The target is the bacterial divalent-cation tolerance protein CutA: MSHSTRMLFCTCGDEQEASALAHYLIEEKLAACVNIIPKVQSVYEWNGKVESDTELLLIIKTSKLKLQSLKDAIKQKHSYDSPELISFKIDDGLPEYLSWIEAQTK

The starting binder is a 122-residue nanobody: DVQLVESGGGLVQPGGSLRLSCAASGRRLGRAALGWFRQAPGKEREFIGAILVAYDETYYALSEKGRFTISRDNSKNTLYLQMNSLRPEDTAVYYCAARVRYFRPFSDFNYWGQGTLVTVSS

Backbone model:
Amino acid sequence: MSHSTRMLFCTCGDEQEASALAHYLIEEKLAACVNIIPKVQSVYEWNGKVESDTELLLIIKTSKLKLQSLKDAIKQKHSYDSPELISFKIDDGLPEYLSWIEAQTK
Amino acid sequence: DVQLVESGGGLVQPGGSLRLSCAASGRRLGRAALGWFRQAPGKEREFIGAILVAYDETYYALSEKGRFTISRDNSKNTLYLQMNSLRPEDTAVYYCAARVRYFRPFSDFNYWGQGTLVTVSS
Repeated sequence: MSHSTRMLFCTCGDEQEASALAHYLIEEKLAACVNIIPKVQSVYEWNGKVESDTELLLIIKTSKLKLQSLKDAIKQKHSYDSPELISFKIDDGLPEYLSWIEAQTK
Repeated sequence: DVQLVESGGGLVQPGGSLRLSCAASGRRLGRAALGWFRQAPGKEREFIGAILVAYDETYYALSEKGRFTISRDNSKNTLYLQMNSLRPEDTAVYYCAARVRYFRPFSDFNYWGQGTLVTVSS
């Protein structure tokens, strides 16, 4: 495997923060690309009740090198105390794109 | 346990300027949104704009016409509203507010100051 790239899911409660966080991650070279999906319905149990909220989903592409720094930055910046932030290994993809992710997160 | 205290309201002539201040204290303000609202007599509370503290980025209501500017002094944890070219229709109680989240994607501002009255009259 010639690449060590990661994809993360992170949710935001409003459009202003989603945009601000995405731009911050790119500017700090903590991510190569962030997709912002504008409407996600989040359904979960809270205090014994099933709740439903509208959020935005960030799909974050980064390298293993930046993964810990990315998690630390989101923990510090995110308006949620414990935001959704989960990581997946990118098993395969177009080599040029995977190389670009690593180049952007050096 | 967030506290917000507005100051700087008063009487001002049409065309004048006024700067409102909001002293903010409490936990978790570093990741909060801090904003300004106003409420004219008999009207609903109107959003003016806010700053995302963690990013130092401001945004304004779509109806805002560029006469008001929001800023913050990081060292003093003070939010400002600079109001220029004031008109009689800007007469309202102005509120500082904070949106402090925990787990839930709560979009409403959940902490409010007492308000400061701005009267624009000749």

Numbering runs sequentially along each chain, with no antibody scheme. All structures and outcomes here come from computation, not from measurement.

The site on CutA spans helices, loops and strands. The binder's CDR2 lies against the helices, around target residues Q16, A20 and K77. CDR1 meets the target loop bearing D81, while CDR3 stretches from the target's D14 to the strands carrying Y44, W46 and the acidic E51, D53 and E55.

Each variant makes replacements in the reference, the best binder so far. They carry forward only if the variant outranks it.

## Variant 1: R101K and R104G

Where does R101K with R104G belong: stronger binder, weaker binder, or no change?

Result: A much weaker binder, by prediction. In the reference, these CDR3 arginines form salt bridges, R101 with the target's D14 and E17, and R104 with its E51 and D53. The variant has no reliable pose, so neither replacement can be singled out.

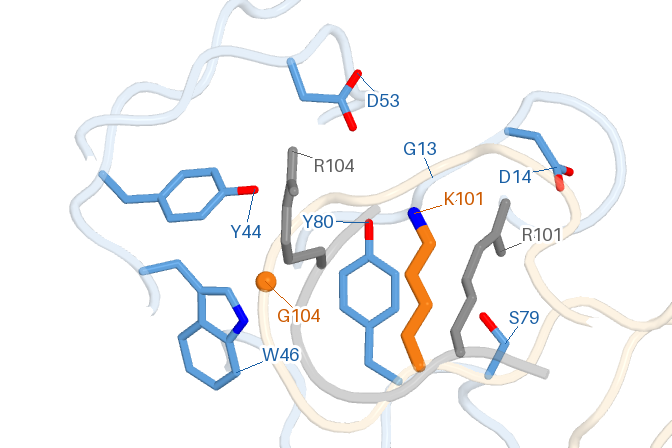
R101K and R104G near target D14, Y44 and D53, with old side chains gray, new ones orange and target residues blue. Here and below, any dashes link polar atoms that lie close in one sampled model; a bond that most other predictions lack is treated as absent in the text.

## Variant 2: Y55R and Y102L

Do Y55R and Y102L bring about stronger binding than the reference?

Result: No, predicted binding weakens sharply. Binder Y55 rests against the target's E17, A20, L21, Y24 and K77, while binder Y102 shares a backbone hydrogen bond with target D81. The new contacts are uncertain, but arginine may be a poor substitute for a ring on that partly nonpolar helical surface.

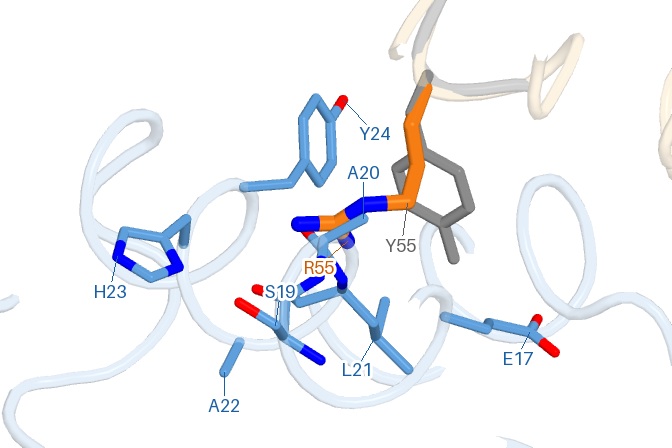
Y55R, overlaid on the reference pose, beside target E17, A20, L21 and Y24.

## Variant 3: R31T and R99L

What would you expect R31T and R99L to do to binding strength?

Result: Probably weaken it greatly. Binder R31 pairs with target D81, and binder R99 with target D14. Neither threonine nor leucine can form a salt bridge, which may be why the variant cannot be placed with confidence.

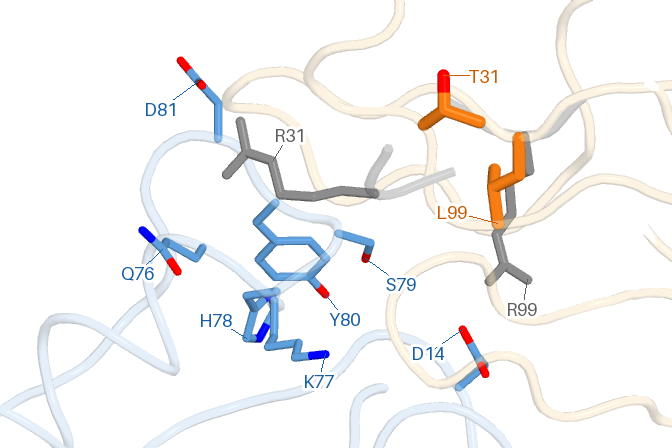
R31T and R99L, overlaid on the reference pose, near target D14, K77 and D81.

## Variant 4: A54Q and R104F

Is the variant with A54Q and R104F predicted to improve on the reference?

Result: No, it is a large step backward. The binder's small A54 sits against target K77, where glutamine might be crowded. Phenylalanine at 104 could in principle suit the target's Y44 and W46, but offers no charge to the nearby acids. No dependable pose is available to test either idea.

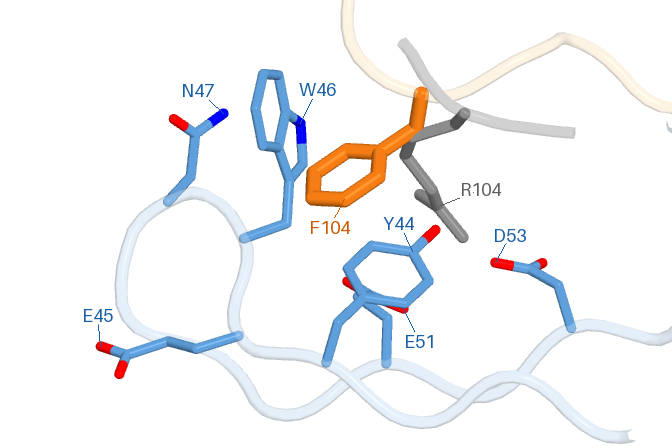
R104F, overlaid on the reference pose, among target Y44, W46, E51 and D53.

## Variant 5: Y59Q and R99E

Do Y59Q and R99E make this binder stickier?

Result: No, it is predicted to be far less sticky. In the reference, Y59 touches target Q16 and R99 pairs with target D14. The variant's placement is unresolved, though glutamate facing D14 would plausibly turn attraction into repulsion.

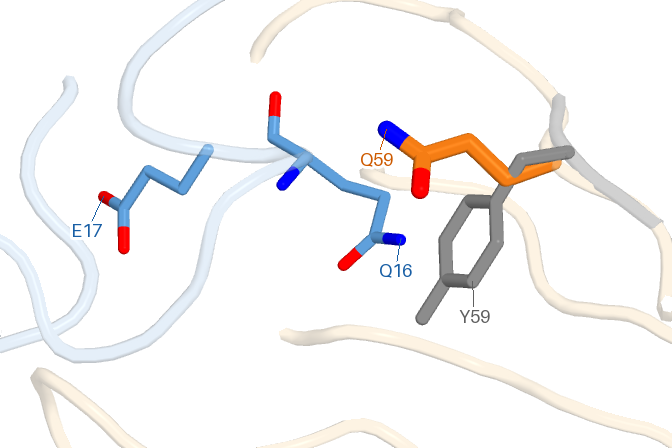
Y59Q, overlaid on the reference pose, next to target Q16 and E17.

## Variant 6: N110D

Which bin fits N110D: stronger, weaker or unchanged?

Result: Much weaker in the prediction. The binder's N110, in CDR3, has no lasting contact with CutA, yet replacing it leaves no trustworthy pose. The contacts do not explain this result.

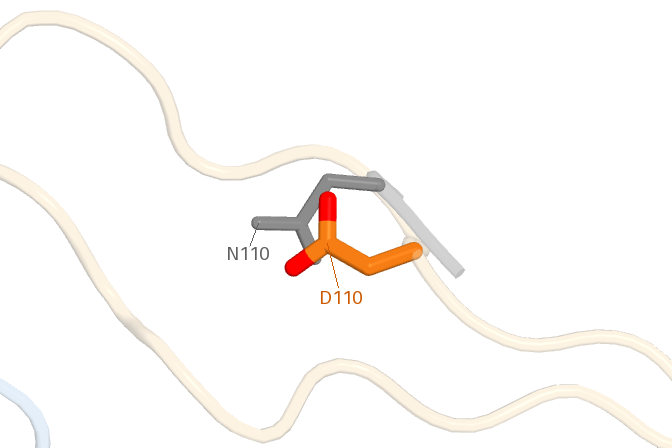
N110D, with no target residue close enough to draw.

## Variant 7: Y102R and R104E

Do Y102R and R104E produce stronger binding than the reference?

Result: No, modelled binding weakens. Binder Y102 holds target D81 through its backbone, as another residue might, but R104E puts a negative charge where arginine pairs with target E51 and D53. Repulsion is a reasonable guess, although the new geometry is uncertain.

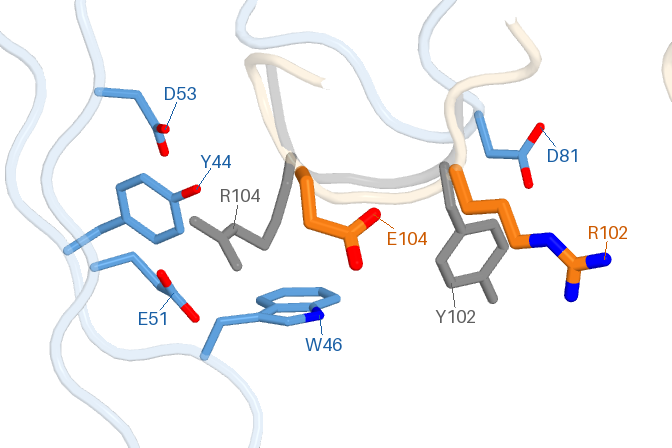
Y102R and R104E near target W46, E51, D53 and D81.

## Variant 8: R31D and P105M

What are R31D and P105M likely to do to binding, if anything?

Result: They are expected to weaken it severely. Binder R31 pairs with target D81, which aspartate could repel. The binder's compact P105 nestles against target D53, E55 and Y80, where methionine may be too long. Without a credible pose, both explanations stay open.

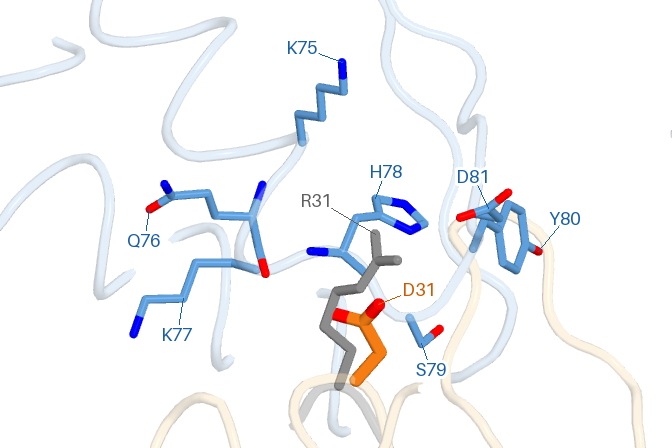
R31D, overlaid on the reference pose, beside target K75, Y80 and D81.

## Variant 9: R101K

Is R101K alone predicted to be an improvement?

Result: No, it is a major step backward, with no well-defined pose. Besides its salt bridges, binder R101 hydrogen-bonds to target S79 and lies against G13 and Y80. Lysine keeps the charge, so this spot seems to need arginine's flat, hydrogen-bond-rich guanidinium group.

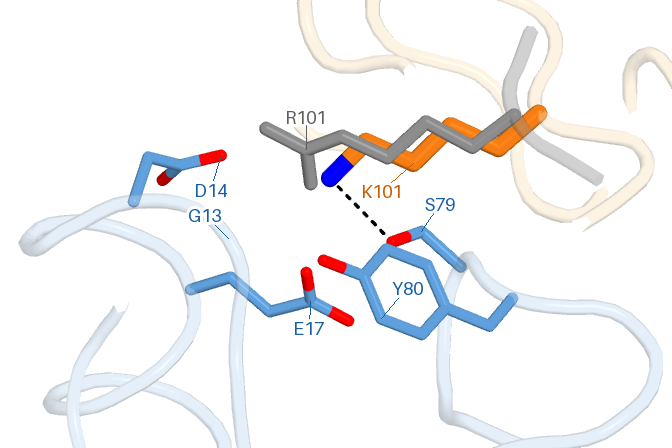
R101K among target G13, D14, E17, S79 and Y80.

## Variant 10: R104V

Does R104V make the nanobody stickier to CutA?

Result: No, it is computed to be much less sticky. Binder R104 lies along target Y44 and W46 and reaches E51 and D53. Valine's contacts cannot be established, but losing both length and charge is a likely cause.

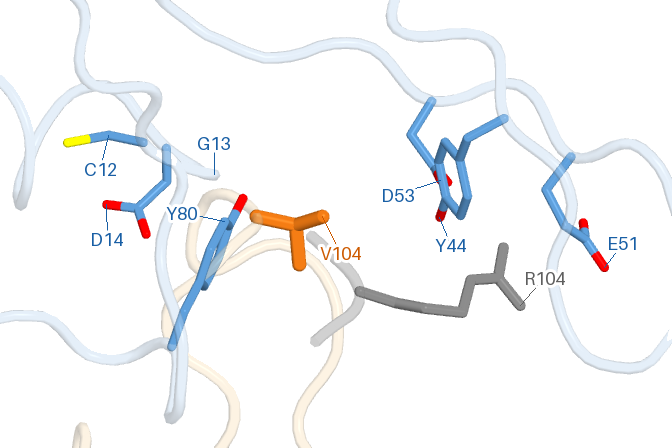
R104V, overlaid on the reference pose, near target Y44, E51, D53 and Y80.

## Variant 11: L52R and R101L

Would you sort L52R with R101L as stronger, weaker or unchanged?

Result: Far weaker, as modelled. The binder's L52 touches target Q16 in the reference, and leucine at 101 cannot reproduce arginine's bonds to target D14, E17 and S79. No convincing pose emerges. Given variant 9, losing R101 may be enough, leaving the effect of L52R unknown.

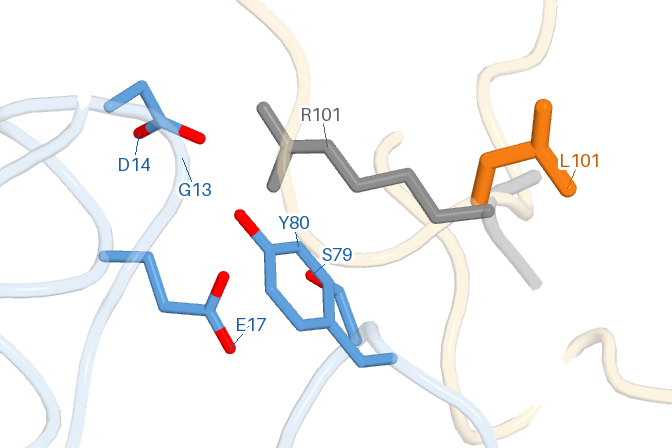
R101L, overlaid on the reference pose, near target D14, E17 and S79.

## Variant 12: R31K and Y55I

Do R31K and Y55I lead to tighter binding than the reference?

Result: No, predicted binding falls steeply. Lysine keeps the charge that binder R31 presents to target D81, while isoleucine removes the broad ring that Y55 lays across the target helices. The variant's position is too uncertain to show which matters.

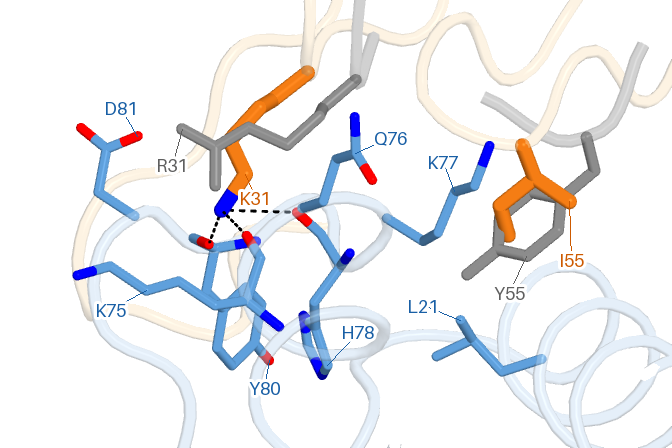
R31K and Y55I near target L21, K77 and D81.

## Variant 13: R31K

What would you expect from R31K on its own?

Result: Stronger predicted binding, making this the new reference. Arginine bonds to the target backbone at K75 and Y80 and pairs with D81. Lysine instead bonds to the backbone at K75 and H78, resting against H78 and S79. Binder Y55 also gains a hydrogen bond to target E17 and loses touch with Y24.

Lysine's compact charged tip may fit these backbone carbonyls better. The result also points to Y55I as the liability in variant 12.

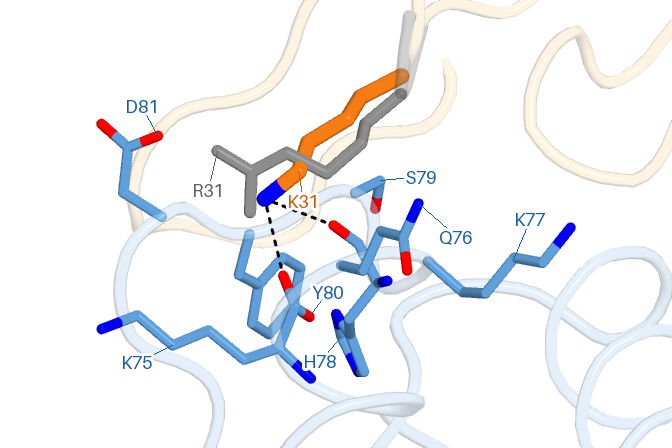
R31K beside target K75, H78, S79 and D81.

## Variant 14: E57R and F106E

Is adding E57R and F106E predicted to improve on the reference?

Result: Yes, it is an improvement, and both carry forward. Binder position 57 touches target A20 before and after, and position 106 makes no persistent contact in either form. The contacts therefore give no clear reason, although arginine at 57 may better complement a generally acidic site.

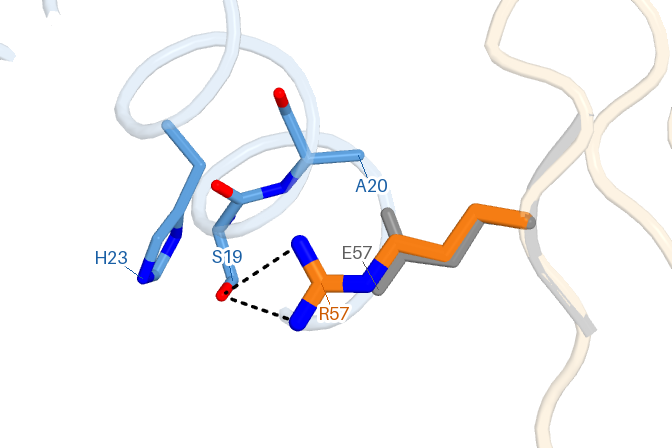
E57R beside target S19, A20 and H23.

## Variant 15: R28L and A54T

Do R28L and A54T make the binder stickier?

Result: No, it is far less sticky in the model. Leucine at 28, in CDR1, loses the salt bridge to target D81. Threonine at 54 keeps alanine's contacts with target K77 and adds a hydrogen bond to its backbone. The lost salt bridge looks the likelier cause, but neither replacement is tested alone.

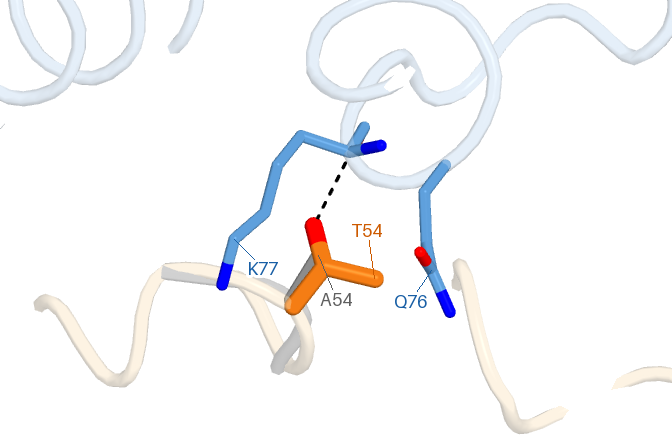
A54T next to target Q76 and K77.

## Variant 16: K31R and R101K

Do K31R and R101K give a stronger binder, a weaker one, or no change?

Result: A much weaker one is predicted. Binder R31 regains target D81 but gives up lysine's bonds to the K75 and H78 backbone. Binder K101 still pairs with target D14 and E17, yet loses the hydrogen bonds to G13 and S79. Nearby, binder R104 loses its bonds to target Y44 and D53. As in variant 9, charge alone seems insufficient at 101.

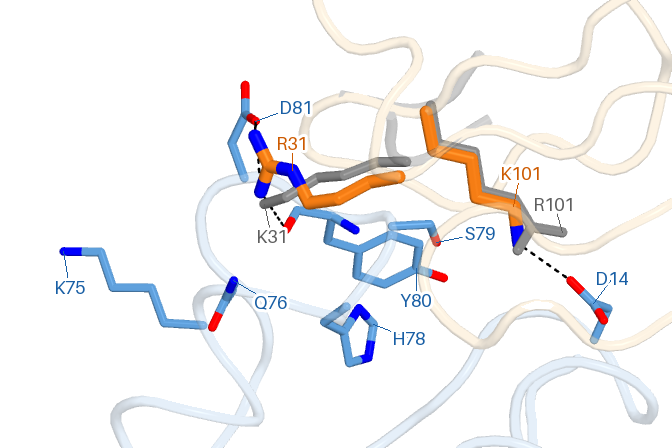
K31R and R101K near target D14, H78, S79 and D81.

## Variant 17: F103H and P105G

Do F103H and P105G bring about stronger binding?

Result: Yes, computed binding strengthens, and both join the reference. Binder H103 keeps phenylalanine's contact with target W46 but leaves D81 and S82. Binder G105 trades proline's packing for a backbone hydrogen bond to target Y44.

Between them, binder R104 gives up target W46 and its hydrogen bond to Y44, gaining contact with Y80 and salt bridges to E55 and E84. Binder Y102 loses its backbone bond to target D81. Glycine's flexibility may allow this rearrangement, though the credit belongs to the pair.

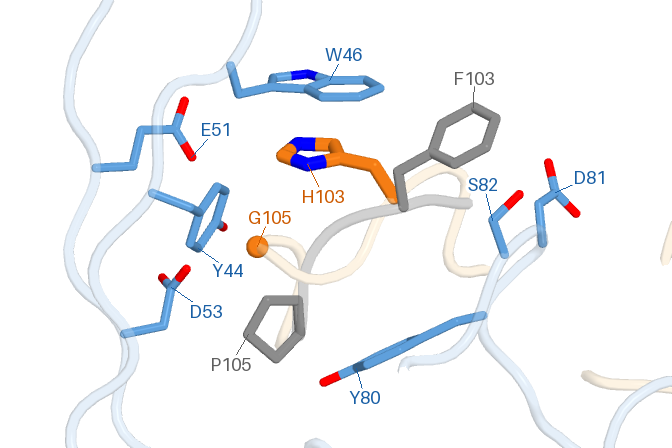
F103H and P105G among target Y44, W46, D53 and Y80.

## Variant 18: R99Q and R104V

How would you expect R99Q and R104V to affect binding strength?

Result: They probably weaken it, so the reference stands. Binder Q99 only grazes target D14, where arginine makes a salt bridge. Binder V104 sits against target Y44, E55 and Y80, but loses the salt bridges to E55 and E84 and the hydrogen bond to T11. New hydrogen bonds from binder R28 and Y102 to the target backbone apparently cannot compensate.

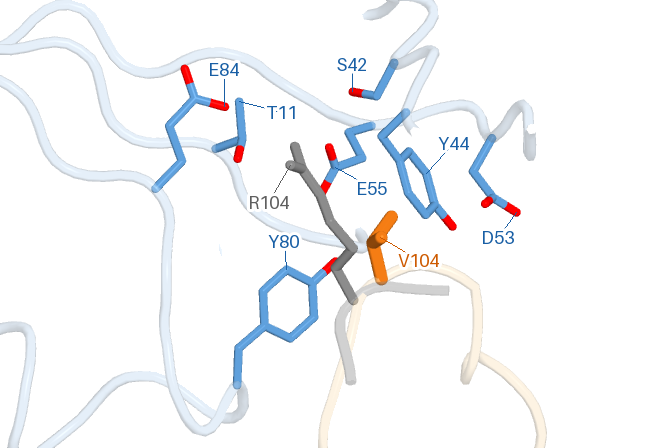
R104V among target T11, Y44, E55, Y80 and E84.

## What CutA wants from a binder

The best design is variant 17, which carries R31K, E57R, F103H, P105G and F106E and is predicted to bind far better than the start.

Its sequence is: DVQLVESGGGLVQPGGSLRLSCAASGRRLGKAALGWFRQAPGKEREFIGAILVAYDRTYYALSEKGRFTISRDNSKNTLYLQMNSLRPEDTAVYYCAARVRYHRGESDFNYWGQGTLVTVSS

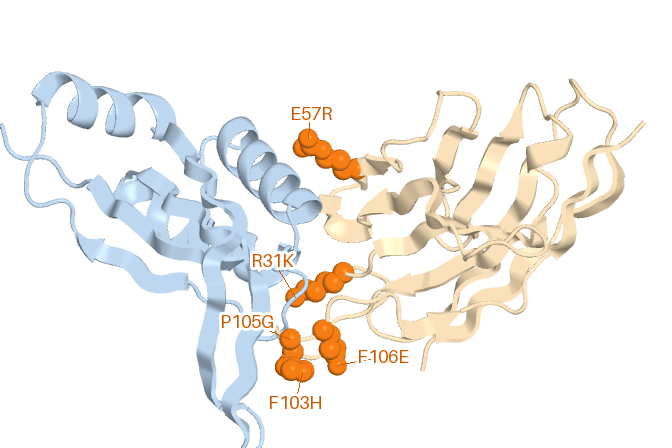
The final complex, with CutA pale blue, the binder pale orange and side chains that differ from the start as orange spheres.

The predictions favor positive side chains matched closely to the target's acids and exposed backbone. The clearest cases are the binder's R101, which engages target D14, E17 and S79, and its R104, which in the best design reaches target T11, E55 and E84. Binder position 31 prefers lysine, aimed at the backbone of target K75 and H78. Binder R28 and R99, facing target D81 and D14 respectively, also look worth keeping, though they are only replaced alongside other residues.

On the helices, the models favor an aromatic Y55 against target E17, A20, L21 and K77, supported by the binder's L52, A54 and Y59. Binder R57 hydrogen-bonds to target S19 and H23 in the final model. By the strands, histidine at binder position 103 and glycine at 105 are favored together, next to target W46 and Y44.

The predictions argue against lysine at 101, uncharged or acidic residues at 104, losing the ring at 55, and acids facing the target's D14 or D81. They also disfavor aspartate at binder position 110, even though the original asparagine makes no steady contact with CutA.